# Substitutions in an antibody Fv against a Bradyrhizobium helix-turn-helix protein

Target, a helix-turn-helix domain-containing protein from Bradyrhizobium: MDQQKLDRAIGRRLKTLRTQAGMTLNELAGRSGVSRAMIGRVERAQSSATAALLNKLCAALDVTLSDVVALAEKPPERLVRLGG

Starting Fv (each chain numbered sequentially, with H: for heavy, L: for light and no prefix for the target): VH: EVQLQESGPSLVKPSQTLSLTCSVTGDSVSEGLWSWIRKFPGNKLEYMGYIYLSGSTLYHPSLKSRISITRDTSKNQYYLQLNSVTTEDTATYYCASGWGIVWGAGTTVTVSS VL: DIVLTQSPATLSVTPGDSVSLSCRASQSISSWLHWYQQKSHESPRLLIKYATTLESGIPSRFSGSGSGTDFTLSINSVETEDFGMYFCQQVKTRLKTFGGGTKLEIK

This is the structural model for those sequences.
Amino acid sequence: MDQQKLDRAIGRRLKTLRTQAGMTLNELAGRSGVSRAMIGRVERAQSSATAALLNKLCAALDVTLSDVVALAEKPPERLVRLGG
Amino acid sequence: EVQLQESGPSLVKPSQTLSLTCSVTGDSVSEGLWSWIRKFPGNKLEYMGYIYLSGSTLYHPSLKSRISITRDTSKNQYYLQLNSVTTEDTATYYCASGWGIVWGAGTTVTVSS
Amino acid sequence: DIVLTQSPATLSVTPGDSVSLSCRASQSISSWLHWYQQKSHESPRLLIKYATTLESGIPSRFSGSGSGTDFTLSINSVETEDFGMYFCQQVKTRLKTFGGGTKLEIK
């Protein structure tokens, strides 16, 4: 997987989920404990999100990490078996 | 400018399955979170459940034995199935983006013999 | 589950009056509450997000306040187009719930 392509997909999905939740960047920052500036950079794919940062954002958006990173692309075989 | 429109039967008999379609324009059902909400006679609203961008679902506990929410990303639609309906399922059914930020027009379904 | 209790059930007013509608949560939901208006034969319309944030396109005569368990929707100088149902919704928990509604009607 191209890291820039993954970063763009994650950023787009986080922005979509945030706007569907009716949150401004400031509101998501307050609820997640992630700075407004960092959320903005992640949404624009100007920074790669760590798993820890994504977990904070996902908790505030009431979604799972796998919901945000689930792309049409398949993960490596061993990762696919984690949930079942 | 996301728009949602429900379609399906207006009359369903008890014990049958209620099947509804939500057609979405202005955004992709493969992205984000999409929900079904219903309004009973007497103006009570109930959040029935939703489907995530991953395809995972969450359902109201009282409905989880009877409800299924699915999607067809090639048609940009998502669906509600509610099995074994009774007259208590008579309601106006809405599809909505996210937790209810944008709502469809609603479709009234009567369950009657 | 979080129960939202709206009061009063019905509020009869004359256009030009200012009113307040109450929503109480059975446990704290911080500011995780939305307000909707629904007129006859229409879908719900979002008015206020997260207790206090006015949705784009909603007249400034609407405002929201409160946090924790007690929330208020205020309408300054009710207009004839404001009559209808008003619902609160909590969005703190995974299962979102609605209040029972307040009907705003002409006196």
């Amino acid at each position: 997987m191209d890291q820039q392509k993954l970063d763009r997909a994650i950023g787009r999905r986080l922005k979509t989920l945030r706007t569907q939740a009716g949150m401004t960047l400031n509101e998501l920052a307050g609820r997640s404990g992630v700075s407004r500036a960092m959320i903005g950079r992640v949404e624009r794919a100007q920074s790669s999100a760590t798993a820890a940062l994504l977990n904070k954002l996902c908790a505030a958006l009431d979604v799972t990490l796998s919901d945000v990173v689930a792309l049409a692309e398949k993960p490596p075989e061993r990762l696919v078996r984690l949930g079942g | 400018e996301v728009q949602l429109q429900e379609s399906g039967p207006s009359l369903v008999k008890p014990s049958q399955t209620l099947s509804l379609t939500c057609s979405v324009t202005g955004d992709s059902v493969s992205e984000g979170l999409w929900s079904w909400i219903r309004k009973f006679p007497g103006n009570k609203l109930e959040y029935m459940g939703y489907i995530y961008l991953s395809g995972s679902t969450l359902y109201h506990p009282s409905l989880k034995s009877r409800i299924s929410i699915t999607r067809d990303t090639s048609k940009n639609q998502y669906y509600l199935q509610l099995n074994s309906v009774t007259t208590e399922d008579t309601a106006t059914y809405y599809c909505a983006s996210g937790w209810g930020i944008v709502w469809g027009a609603g479709t009234t379904v009567t369950v009657s013999s | 589950d979080i129960v939202l209790t709206q009061s009063p059930a019905t509020l009869s007013v004359t256009p030009g009056d200012s009113v307040s509608l109450s929503c109480r949560a059975s446990q704290s939901i911080s500011s995780w509450l939305h307000w909707y208006q629904q007129k006859s034969h229409e879908s719900p319309r979002l008015l206020i997000k997260y207790a206090t944030t006015l949705e784009s396109g909603i007249p400034s005569r609407f405002s929201g306040s409160g946090s924790g368990t007690d929330f208020t929707l205020s309408i300054n100088s009710v207009e004839t187009e404001d009559f209808g149902m008003y619902f609160c919704q909590q969005v703190k928990t995974r299962l979102k719930t609605f209040g029972g509604g307040t009907k705003l009607e002409i006196k």

All structures and binding outcomes here were computed, and none was measured.

## Round 1: L:T53R and L:K92N

The binder bearing L:T53R and L:K92N far outperformed the starting design in the predictions and became the current lead. In CDR-L2, L:T53 had offered a hydrogen bond to E27. Arginine formed a salt bridge with that helix residue, lay against T24 and hydrogen-bonded to the G22 backbone, so its length and positive charge appeared to suit this patch.

In CDR-L3, L:K92 had no stable contact, and asparagine only grazed R31. The pose also shifted: R31 traded its hydrogen bond with L:S31 for one with the L:V91 backbone, L:W32 left M23, and L:K49 lost its bond to G22. The arginine looked like the larger contributor, but this round could not separate the two substitutions.

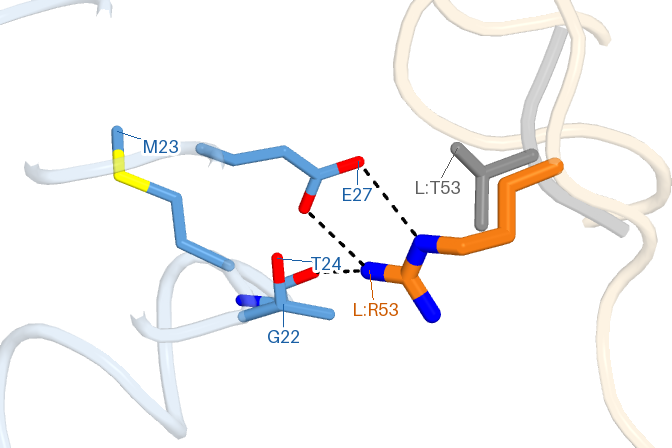
L:T53R, with the old side chain in gray, the new one in orange, and target residues G22, M23, T24 and E27 in blue. Only one of the repeated predictions is pictured each time, with dashes for its possible hydrogen bonds; only those that persist from model to model count as bonds in the text.

## Round 2: H:Y50D

H:Y50D was predicted to disfavor complex formation and was dropped. This CDR-H2 tyrosine had only brushed D62, and aspartate made no lasting contact. L:K96 also lost its salt bridge to D62, although L:N92 gained a backbone hydrogen bond to R31. A new negative charge near D62 probably disturbed the existing charge pairing.

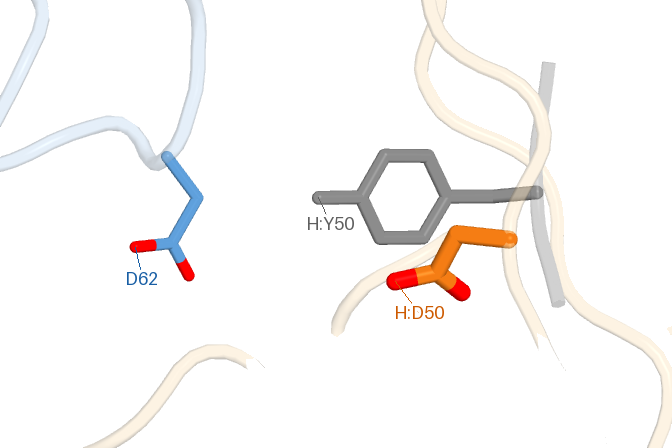
H:Y50D beside target residue D62.

## Round 3: L:R53F

The L:R53F variant lost a great deal of predicted affinity, so the arginine stayed. The complex could not be modelled reliably, leaving no new contacts to read. Phenylalanine's side chain can supply neither the salt bridge to E27 nor the hydrogen bond to G22, which plausibly explained the loss.

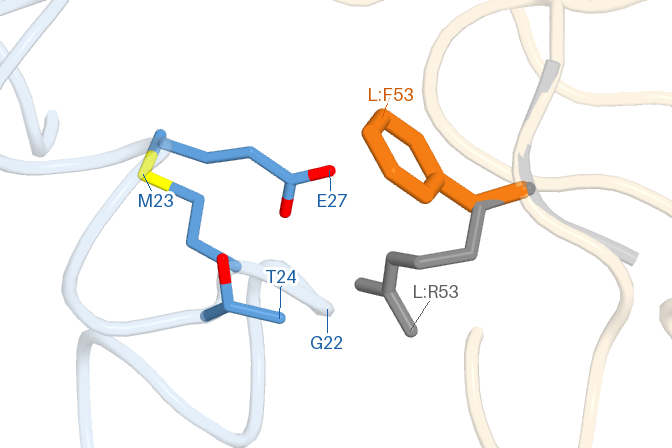
L:R53F with G22, M23, T24 and E27 of the target.

## Round 4: H:I101T

H:I101T was classed as neutral for predicted affinity and was not carried forward. In CDR-H3, isoleucine had rested against A21, whereas threonine hydrogen-bonded to the Q20 backbone. A small nonpolar contact was apparently exchanged for a polar one of similar worth.

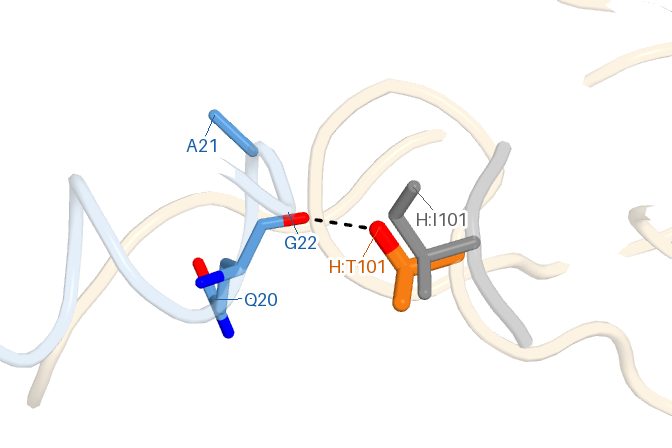
H:I101T near target residues Q20, A21 and G22.

## Round 5: H:L53I and H:G98I

With H:L53I and H:G98I, predicted target binding was enhanced, and both joined the current lead. H:L53 in CDR-H2 had contacted R13, L17 and D67, while isoleucine sat against D67 and L71. In CDR-H3, H:G98 had skimmed Q20, and its replacement skimmed D62.

Elsewhere, H:L33 met V63, H:Y52 met T64 and H:E31 gained a backbone hydrogen bond to Q20, while H:I101 eased away from A21. Beta-branched side chains restrict the backbone, so these two may have settled the loops into a better fit. Neither was tested alone.

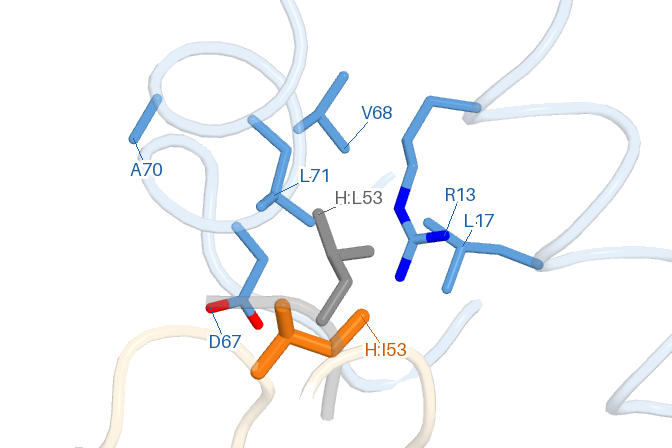
H:L53I among target residues R13, L17, D67 and L71.

## Round 6: H:I101P and L:Y50M

The binder bearing H:I101P and L:Y50M fell far below the current lead in predicted binding and was discarded. L:Y50 in CDR-L2 had hydrogen-bonded to the A21 backbone and leaned on M23 and E27, but methionine kept only the E27 contact. Proline lost the faint contacts of H:I101, and L:R53 sat less snugly against E27. New contacts from H:W99, L:W32 and L:N92 did not compensate. The missing tyrosine, a proline-constrained CDR-H3 or both could have been responsible.

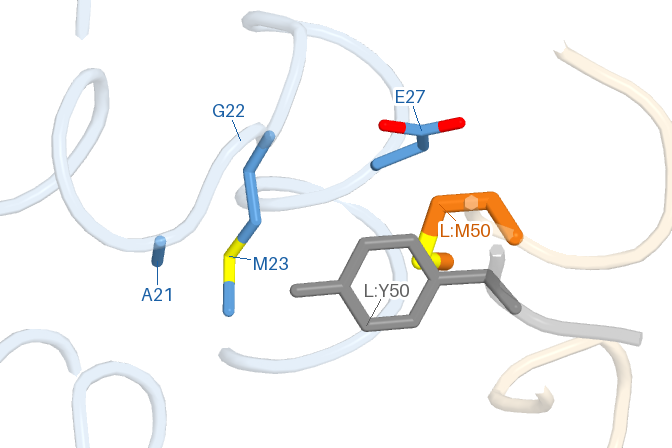
L:Y50M alongside target residues A21, G22, M23 and E27.

## Round 7: L:R53H and L:V91T

L:R53H with L:V91T was predicted to strongly disfavor complex formation, and neither was kept. Histidine still touched and hydrogen-bonded to E27, but lacked arginine's salt bridge, and the G22 hydrogen bond passed to L:K49. In CDR-L3, threonine preserved valine's backbone bond to R31. Among other shifts, H:Y52 left T64 and L:R94 lost its bond to V63. The shorter, mostly uncharged histidine was the likelier cause, in keeping with round 3, though L:V91T may have contributed.

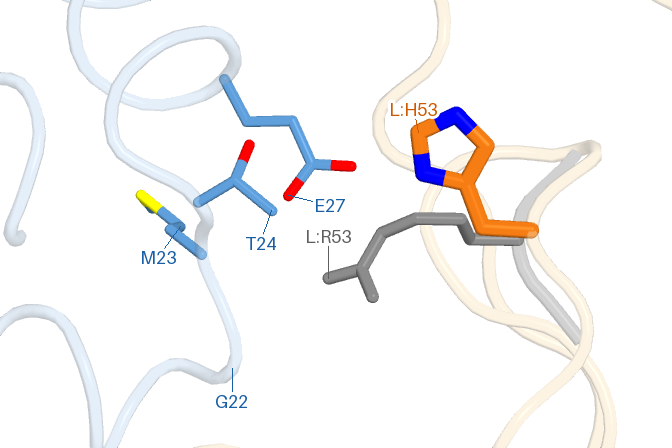
L:R53H with the target's G22, M23, T24 and E27.

## Round 8: H:S30I and H:L33F

The variant with H:S30I and H:L33F, both in CDR-H1, lost predicted affinity and was set aside. Neither H:S30 nor its replacement engaged the target consistently. Phenylalanine retained leucine's contact with V63 and added L17, so the contacts did not explain the decline.

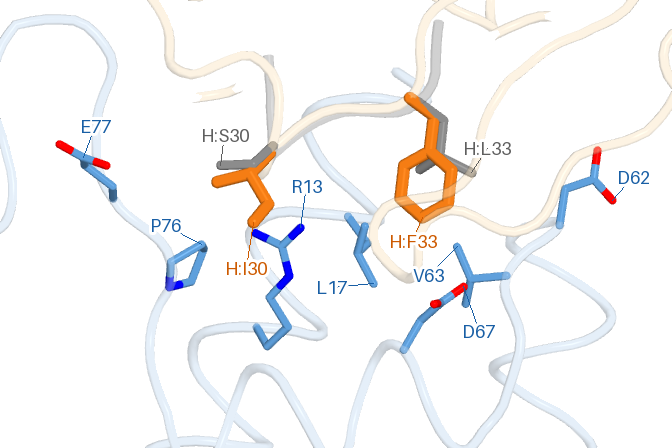
H:L33F and H:S30I with target residues including R13, L17, V63 and D67.

## Round 9: H:W99Y and L:W32S

H:W99Y plus L:W32S was computed to be strongly affinity-reducing, and the current lead stood. H:W99 in CDR-H3 had covered A21, M23, L61 and D62. Tyrosine stayed against A21 but left M23, and hydrogen-bonded to D62 and the L61 backbone. In CDR-L1, serine replaced the tryptophan's contact with R31 by a hydrogen bond. L:R53 loosened against E27, and L:R94 lost its bond to V63. The new polar bonds probably could not repay the lost nonpolar surface, though each site's share was unclear.

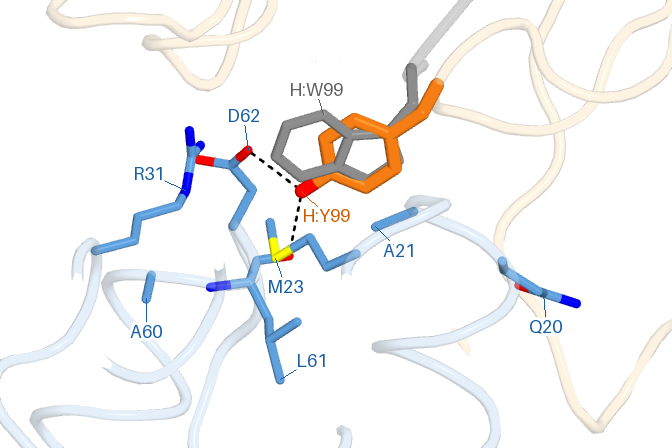
H:W99Y amid target residues A21, M23, L61 and D62.

## Round 10: L:W32F

With L:W32F, modelled target binding was diminished, so tryptophan remained. Both rings lay against R31, but with phenylalanine L:V91 lost its backbone bond to R31 and H:Y52 withdrew from V63 and D67. Gains elsewhere, including a salt bridge from H:E31 to R13, were not enough. The larger indole may have helped hold the whole Fv in position.

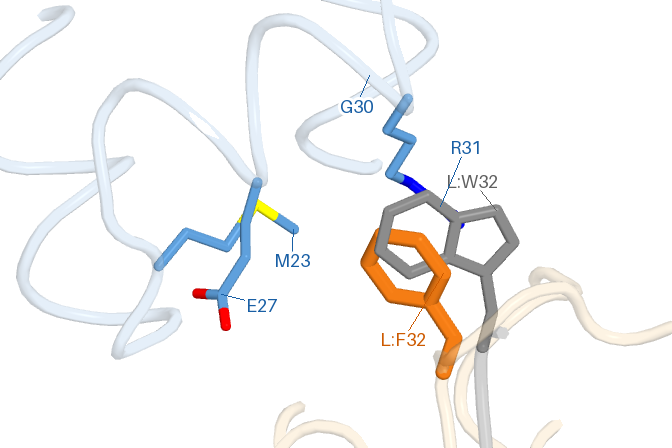
L:W32F next to target residues M23, E27, G30 and R31.

## Round 11: H:L33S and H:S54N

The binder bearing H:L33S and H:S54N was predicted to perform like the current lead and did not replace it. Serine gave up leucine's contact with V63, while asparagine in CDR-H2 hydrogen-bonded to D67, as H:S54 had, and pressed against it. H:Y52 lost its contacts, but H:D27 bonded to Q20, H:E31 paired with R13 and H:W99 reached R31. These changes seemed to cancel.

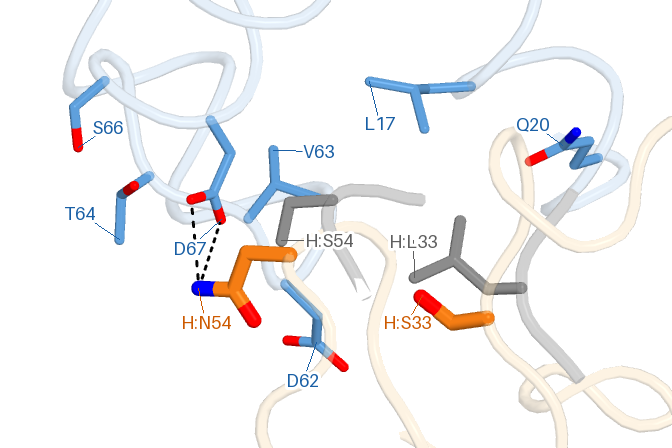
H:S54N and H:L33S with target residues including Q20, V63, T64 and D67.

## Round 12: H:I101V

H:I101V left predicted complex formation essentially unaffected and was not adopted. Isoleucine had made glancing contact with Q20, A21 and G22, and valine only with Q20. Trimming such a lightly engaged side chain presumably cost little.

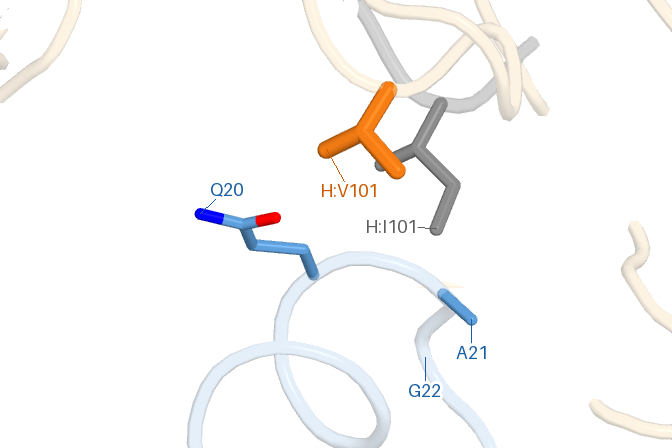
H:I101V beside the target's Q20, A21 and G22.

## Round 13: H:Y52F and L:Y50D

The variant with H:Y52F and L:Y50D suffered a large loss of predicted affinity and was rejected. No trustworthy arrangement of the complex emerged. In the current lead, H:Y52 of CDR-H2 lay across V63, T64 and D67, and phenylalanine would have preserved its ring. L:Y50D removed the side chain serving A21, M23 and E27 and would have put an acid near E27, making it the likelier, though unproven, cause.

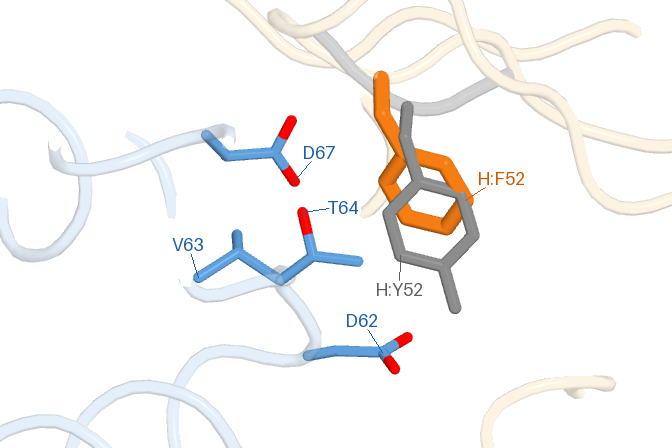
H:Y52F with target residues D62, V63, T64 and D67.

## Round 14: H:E31V

H:E31V came out as affinity-neutral in the predictions, and glutamate was retained. This CDR-H1 residue had made backbone hydrogen bonds with R13 and Q20. Valine kept the one with Q20, and H:W99 picked up R31. Contact through the backbone probably made the side chain's identity less important.

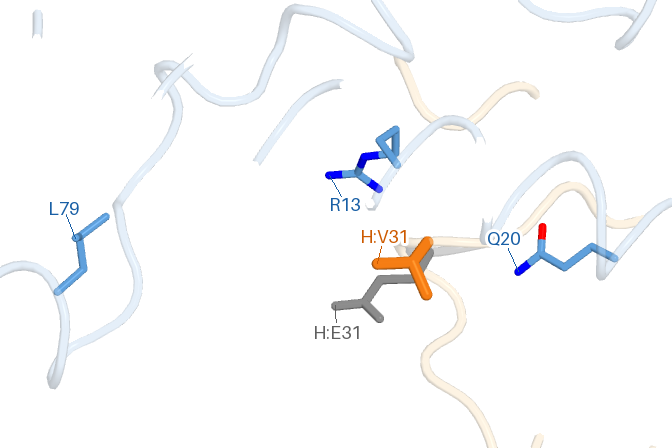
H:E31V shown with target residues R13, Q20 and L79.

## Round 15: H:I53E and L:Y50F

With H:I53E and L:Y50F, predicted target binding was diminished, and the pair was dropped. Glutamate kept isoleucine's contact with L71 and formed a salt bridge with R13, but lost D67. Phenylalanine stayed against M23 and E27 without tyrosine's hydrogen bond to A21. Either the missing hydroxyl or repulsion between the new glutamate and D67 could have accounted for the result.

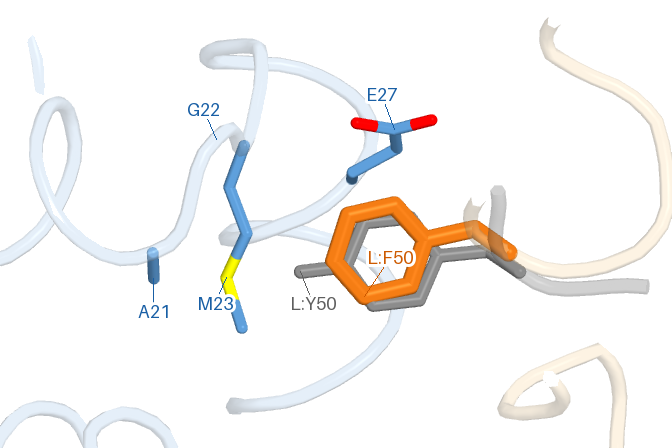
L:Y50F near target residues A21, G22, M23 and E27.

## Round 16: H:W99F

The binder bearing H:W99F outperformed the current lead in predicted binding and replaced it. Phenylalanine covered the same residues as tryptophan: A21, M23, L61 and D62. H:I101 closed in on A21 and G22, and H:D27 hydrogen-bonded to Q20. L:R53 fitted less closely against E27 but kept its salt bridge. The smaller ring may have let neighbouring residues approach while still covering this largely nonpolar patch.

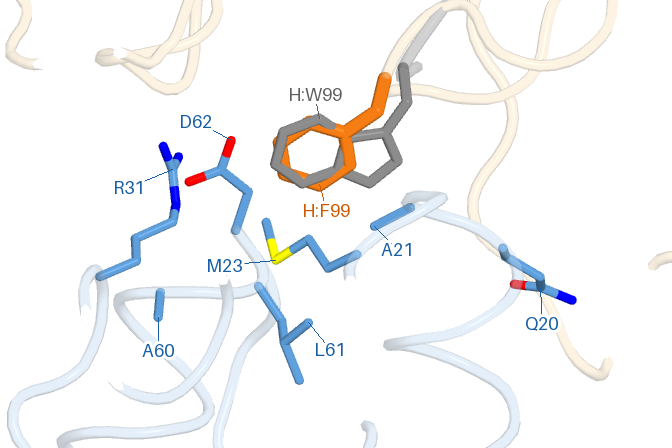
H:W99F among the target's A21, M23, L61 and D62.

## The final design

The best design overall carried H:L53I, H:G98I, H:W99F, L:T53R and L:K92N. It was predicted to bind far better than the start, with a confidently modelled interface.

Final sequence: VH: EVQLQESGPSLVKPSQTLSLTCSVTGDSVSEGLWSWIRKFPGNKLEYMGYIYISGSTLYHPSLKSRISITRDTSKNQYYLQLNSVTTEDTATYYCASIFGIVWGAGTTVTVSS VL: DIVLTQSPATLSVTPGDSVSLSCRASQSISSWLHWYQQKSHESPRLLIKYATRLESGIPSRFSGSGSGTDFTLSINSVETEDFGMYFCQQVNTRLKTFGGGTKLEIK

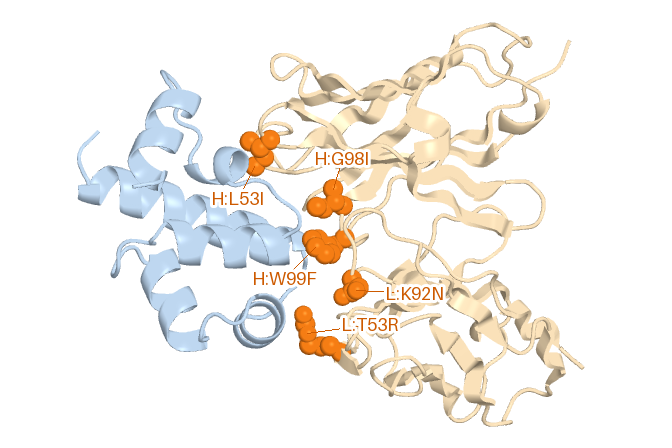
The whole final complex, with the target in pale blue, the binder in pale orange and side chains that differ from the start as orange spheres.

## What this target wants from a binder

On the light chain, the predictions favored a long, positive side chain, L:R53, reaching both E27 and the G22 backbone. They preferred tryptophan to phenylalanine at L:32, against R31. L:Y50, with its ring on M23 and its hydrogen bond to A21, also appeared valuable, although it was only ever changed alongside another residue.

On the heavy chain, they favored a compact, nonpolar aromatic, H:F99, over A21, M23 and L61, and isoleucines at H:53 and H:98 as a pair. The stretch from D62 to D67 was held by H:Y50, H:Y52, H:I53 and H:S54, together with the positive L:R94 and L:K96. There was more freedom at H:31, which accepted valine, and H:101, which accepted valine or threonine.

The predictions argued against an acid at H:50 near D62, rings in place of L:R53, and combinations that removed L:Y50 or traded the central aromatic surface for hydrogen bonds.